# Nanobody substitutions against the DNA repair protein RadC

Target, RadC from Alphaproteobacteria (possibly a single domain): MLAYVRGALAHEPREQFRVLYLDKRNILMREEHRADGTVDHAPVYVREVVRRALELSASAMILVHNHPSGDPTPSRADIEMTRRVIEAARVFDIQVHDHVVVGREGEQSFRALGLI

Starting nanobody (VHH, 123 residues): EVQLLESGGGLVQPGGSLRLSCAASGFTSDFYSLSWVRQAPGKGPEWVSGISILWGSLYYADSVKGRFTISRDNSKNTLYLQMNSLRAEDTAVYYCARSKGLIPGPDDPFDYRGQGTLVTVSS

A model of the two together, with the target as the first chain:
Amino acid sequence: MLAYVRGALAHEPREQFRVLYLDKRNILMREEHRADGTVDHAPVYVREVVRRALELSASAMILVHNHPSGDPTPSRADIEMTRRVIEAARVFDIQVHDHVVVGREGEQSFRALGLI
Amino acid sequence: EVQLLESGGGLVQPGGSLRLSCAASGFTSDFYSLSWVRQAPGKGPEWVSGISILWGSLYYADSVKGRFTISRDNSKNTLYLQMNSLRAEDTAVYYCARSKGLIPGPDDPFDYRGQGTLVTVSS
């Protein structure tokens, strides 16, 4: 399941934010580390996420980050940031398929929770 | 080499249930999706349901939402499709398919497909 991403992120002591950029066939083009943050928050610059999608000619993306607490429940800030990324990407016909929060206790998908 | 083998098809009455299995082998990474695709006699293939292997998100065609459930048993490397409330229009050969796309969907370019298992829904 999420063994690759969980192995990379679940035990990180700081919040890290990654973007998986996908082509029109949803094949992975690139995995990029966008931000390191404090234990509670990673600063995510929406314009940089979208700028990179455009440089790669990506058609879609998946957002991934960890909660160092181990609890993968999306925060209010996570939800708001995700909405802003979706809105910005939509202008350029770039789809955000999901946002997955990973922790030692498990993971949570925004799509499964109805937040996308 | 990736191999996919479906089983569990058969004859069932309308309103009945079946569970399809797909034994999968030869996978070397999690950067794929797996799907169930069906083909009714005289029709083109129709994507039914899929799972992203990387994070386990589940996806369904509107025609089967609420009736079908896709799942995967990682320990047995097996994909399942639980089909409930079956209707005559669900009659088809059901295929298990893999795509390099991380998000499964109806436009996926499948690089591997099994031989299929026939599901017939008839009184």

The site on the target includes hydrophobic strand residues L20, L22, I62, V64 and V100, along with the polar strand residues D98, E107 and S109. Helices contribute L2 through V5 and R111, and loops contribute M1, R25 through L28, and H97.

Nothing here is measured: structures and outcomes alike are computed. Numbering is sequential along each chain and follows no antibody scheme. Each mutant is made from, and compared with, the best design so far, called the reference. The first reference is the starting nanobody, which has no reliably predicted position on the target.

## Y59N

Asparagine replaces binder Y59 in CDR2, whose contacts in the starting design are unknown. Predicted affinity for the target is roughly maintained. The mutant cannot be placed reliably either, so there are no contacts to interpret, and the reference stays.

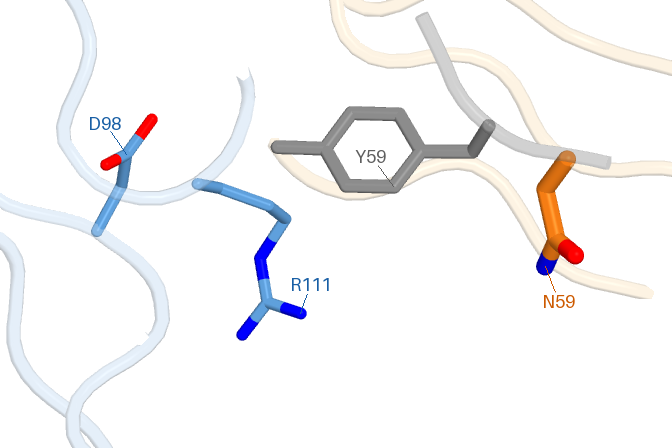
Y59N, with the old side chain in gray, the new one in orange, and target D98 and R111 in blue. The close-ups each come from a single predicted structure, whose polar contacts are dashed; the text counts only contacts that most of the models share.

## Y59K

The same tyrosine, still without known partners, becomes a positively charged lysine. The Y59K mutant shows essentially unchanged predicted binding. The lysine finds no consistent partner on the target, which may be why its charge adds nothing. Y59 is retained.

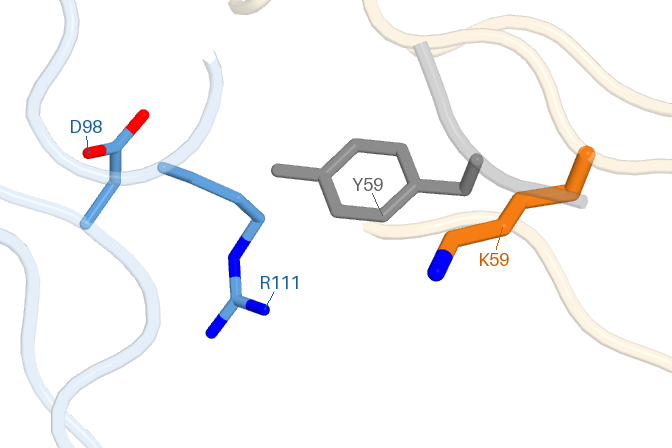
Y59K, shown with target D98 and R111.

## P109E

Binder P109 in CDR3, whose contacts are likewise undefined, becomes glutamate. The model suggests that this leaves affinity higher than before. The nanobody now takes a defined position, with E109 lying against target R25 and forming a salt bridge to it. Charge pairing probably anchors CDR3, although removing proline's backbone constraint may also help. This mutant becomes the reference.

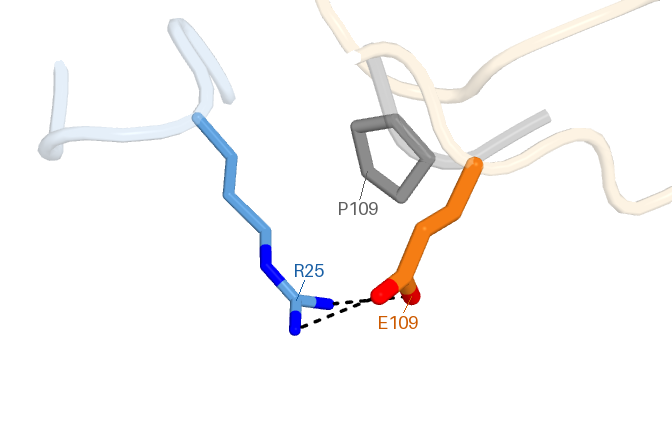
P109E, shown with target R25.

## G101N

Asparagine replaces binder G101, a CDR3 residue that only grazes target R25, N26 and I27. The predicted verdict is an impaired binder. The complex is no longer well defined. Glycine may be needed for the loop's shape or for its close approach to the target, and it is retained.

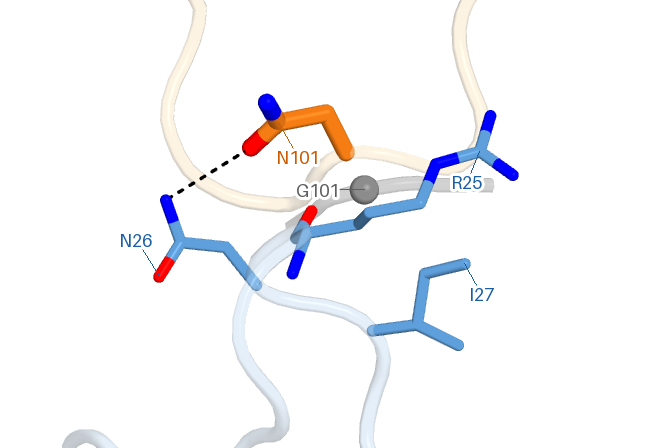
G101N beside target R25, N26 and I27.

## S57R

Binder S57 in CDR2, in faint contact with target D98 and S109, becomes arginine. Computed affinity decreases relative to the reference, and no dependable binding arrangement emerges. Arginine could in principle pair with target D98, but it may be too bulky here or be repelled by target R111. Serine stays.

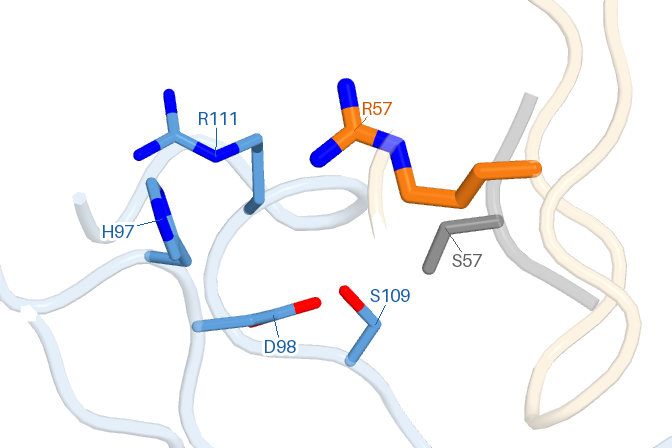
S57R with target H97, D98, S109 and R111.

## L54R

Binder L54 in CDR2 rests against target M1 and is changed to arginine. The mutant shows reduced predicted binding. Its position on the target becomes uncertain, plausibly because a charged group is a poor substitute for leucine against a nonpolar methionine. The substitution is dropped.

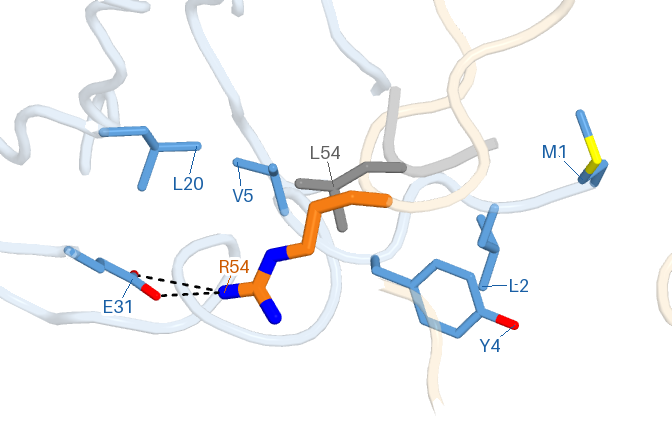
L54R with target M1, L2, Y4, V5, L20 and E31.

## L102V

Valine replaces binder L102 in CDR3, which contacts target L22 and shares a backbone-to-backbone hydrogen bond with target N26. The model puts affinity lower than before. Valine preserves both interactions, but binder D30 and L54 lose their hold on target M1. The shorter, beta-branched side chain may subtly alter how the whole nanobody sits. Leucine is kept.

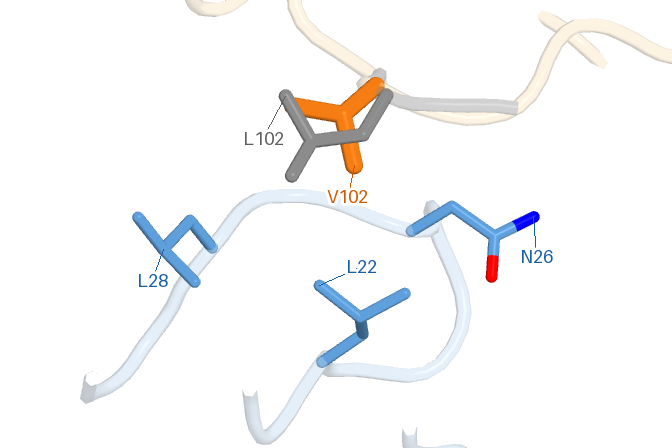
L102V with target L22, N26 and L28.

## D30L

Binder D30 in CDR1, which touches target M1 and hydrogen-bonds to its backbone, becomes leucine. The verdict from the prediction is a severely impaired binder, with no reliable placement. Leucine is similar in shape, but its side chain cannot accept a hydrogen bond, which suggests that the polar link to the start of the target chain matters. D30 stays.

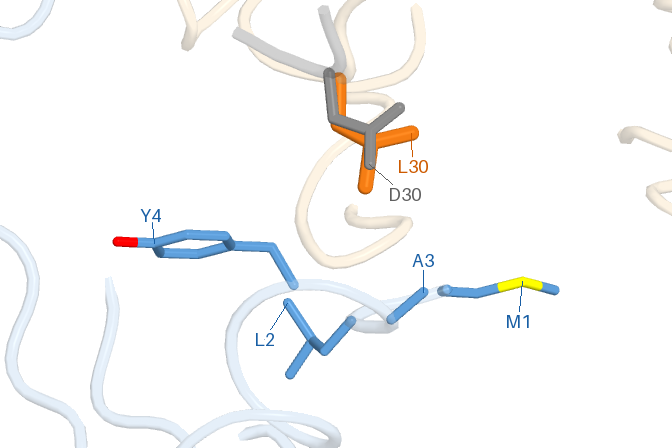
D30L with target M1, L2, A3 and Y4.

## Y59T

In the current reference, binder Y59 lies against target R111, and here it becomes threonine. Predicted affinity decreases, and the binding geometry becomes unclear. Threonine probably cannot replace the broad ring surface offered to the arginine. Asparagine and lysine may have been neutral earlier because the starting design had no settled interface to lose. The reference is unchanged.

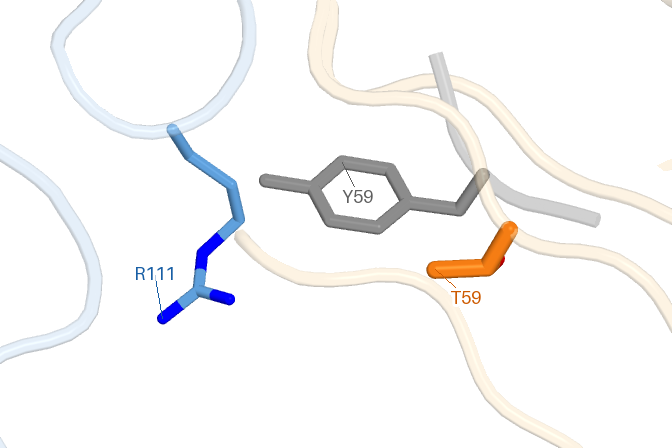
Y59T beside target R111.

## I53W

Binder I53 in CDR2, which just brushes target M1 and L2, becomes tryptophan. The I53W mutant shows improved predicted binding and becomes the reference. The tryptophan itself only skims target L2. Binder D30 gains a hydrogen bond to the backbone of target Y4, while binder D30 and L54 give up their contacts with target M1. These changes do not clearly explain the gain.

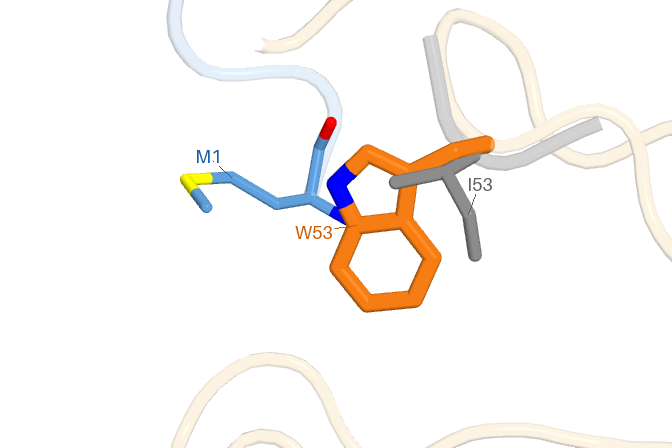
I53W beside target M1.

## W53M

Binder W53, in marginal contact with target L2, is exchanged for a flexible methionine. The model suggests that affinity ends up lower. Methionine settles against target M1, and the backbone of binder L58 gains a hydrogen bond to target R111, so the contacts do not account for the loss. The position may prefer a rigid aromatic ring. The reference keeps W53.

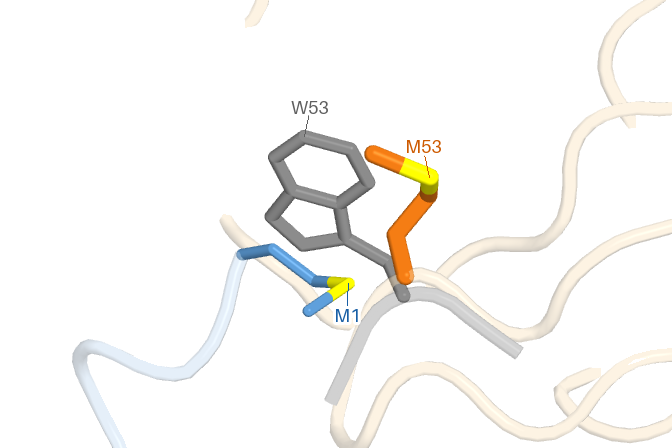
W53M beside target M1.

## W53F

Phenylalanine now replaces binder W53 and its light contact with target L2. The computed verdict is an improved binder. F53 sits against target Y4 and L20, binder L54 reaches target V64 and V100, and the backbone of binder G56 hydrogen-bonds to target S109. Binder W55 leaves target I62 and V100.

The smaller ring seems to fit a hydrophobic patch that isoleucine, tryptophan and methionine do not engage from this position. F53 is carried forward with E109.

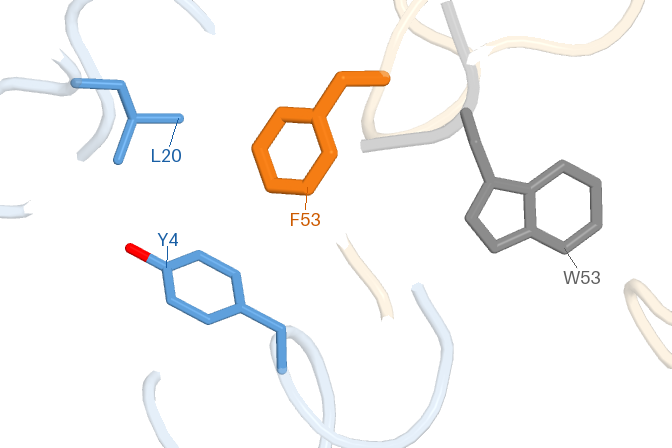
W53F with target Y4 and L20, the previous binder superimposed on the new pose.

## W55L

Binder W55 in CDR2, now resting on target M1, becomes leucine. Modelled affinity decreases against the reference. Leucine contacts target I62 and D98, and the nanobody shifts: binder F31 loses target L20, and binder F53 loses target Y4 and L20. The large ring may support the orientation that lets those phenylalanines engage. W55 is retained.

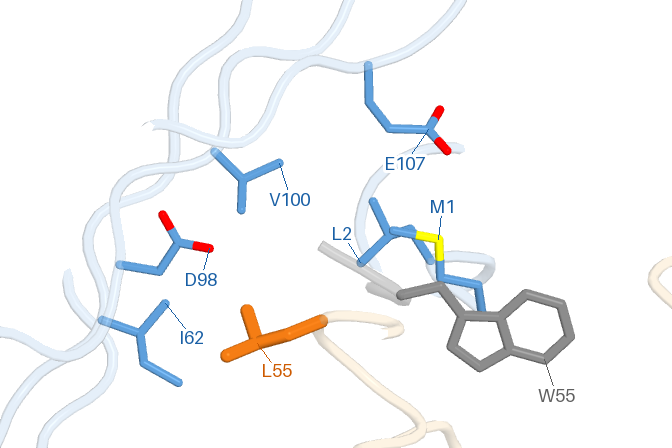
W55L with target M1, L2, I62, D98, V100 and E107.

## I103H

Histidine replaces binder I103 in CDR3, which nestles against target N26, I62 and H97. The mutant shows sharply reduced predicted binding and cannot be positioned with confidence. A flat, polar ring is probably a poor match for a space filled by a branched hydrocarbon, particularly beside target I62. Isoleucine stays.

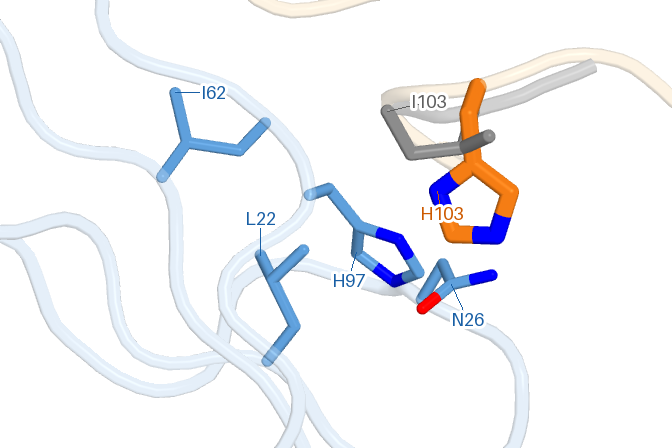
I103H superimposed on the earlier design's pose, with target L22, N26, I62 and H97.

## K100T

Binder K100 in CDR3 lies along target I27 and is changed to threonine. The model indicates far lower affinity than before, with no settled complex. Lysine's long hydrocarbon stem may supply a nonpolar contact that threonine is too short to make, though a role for its charge cannot be excluded. The substitution is not kept.

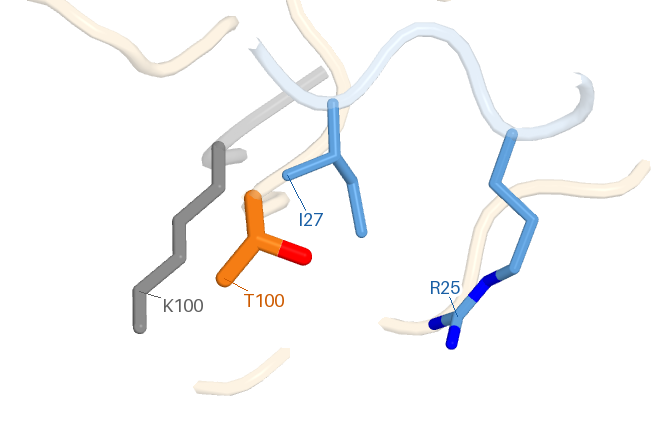
K100T with target R25 and I27.

## Y32I

Binder Y32 in CDR1, which scarcely reaches target M1, becomes isoleucine. The result is predicted to be a much weaker binder. I32 has no persistent target contact. Binder F53 gains target M1 and binder W55 regains target I62 and V100, but binder D30 no longer rests on target A3 and Y4, nor binder F31 on target L20. The tyrosine may act indirectly by bracing CDR1, and it is retained.

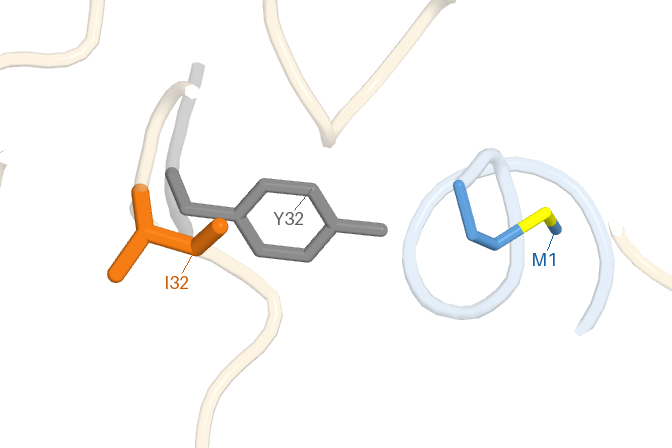
Y32I beside target M1.

## G56L

Leucine replaces binder G56 in CDR2, whose backbone hydrogen-bonds to target S109. Expected affinity decreases. Leucine meets target V100 and E107, and binder F53 picks up target I62 but loses target Y4. Binder F31 also parts from target L20, and binder L54 from target V64. The added bulk probably displaces the neighboring hydrophobic residues, and the reference keeps glycine.

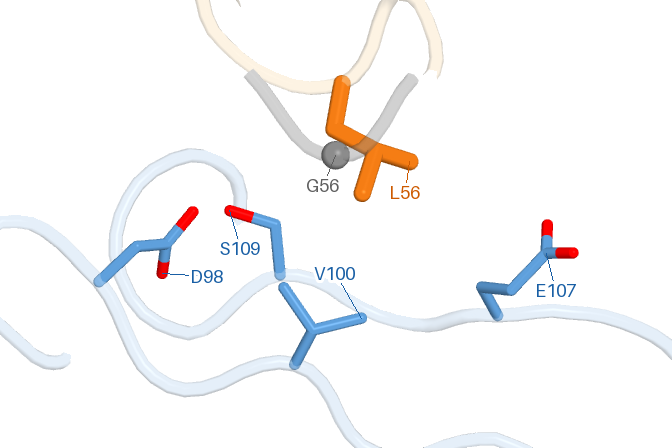
G56L with target D98, V100, E107 and S109.

## I53F with P109E

The best design overall carries I53F and P109E. It is predicted to bind far better than the start, although confidence in its modelled interface is only moderate.

Final sequence: EVQLLESGGGLVQPGGSLRLSCAASGFTSDFYSLSWVRQAPGKGPEWVSGISFLWGSLYYADSVKGRFTISRDNSKNTLYLQMNSLRAEDTAVYYCARSKGLIPGPDDEFDYRGQGTLVTVSS

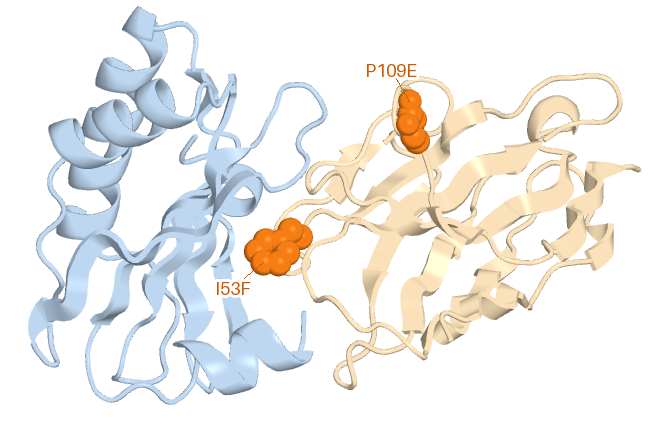
The whole final complex, with the target in pale blue, the binder in pale orange, and the I53F and P109E side chains as orange spheres.

## What this target wants from a binder

The predictions favor hydrophobic coverage of the target's strands and first helix. Binder F31 and F53 place aromatic rings on target Y4 and L20, and binder L54 covers target M1, Y4, V5, V64 and V100. In CDR3, aliphatic L102 and I103 together cover target L22 and I62, and the long K100 reaches target I27. Binder W55 and Y59 supply rings against target M1 and R111, respectively.

Polar anchors complete the predicted interface: an acidic binder D30 for the backbone of target M1, A3 and Y4, an acidic binder E109 for target R25, and a small, polar binder S57 for target D98 and S109. Binder framework residue K76 forms a salt bridge with target E107, though no mutant tests it.

The predictions also favor keeping glycine at binder positions 56 and 101 and tyrosine at 32. They argue against arginine at 54 or 57, histidine at 103, leucine at 30, and the smaller side chains tried at 55, 100 and 102. New contacts appear to be a poor trade when they pull binder F31 and F53 away from target Y4 and L20.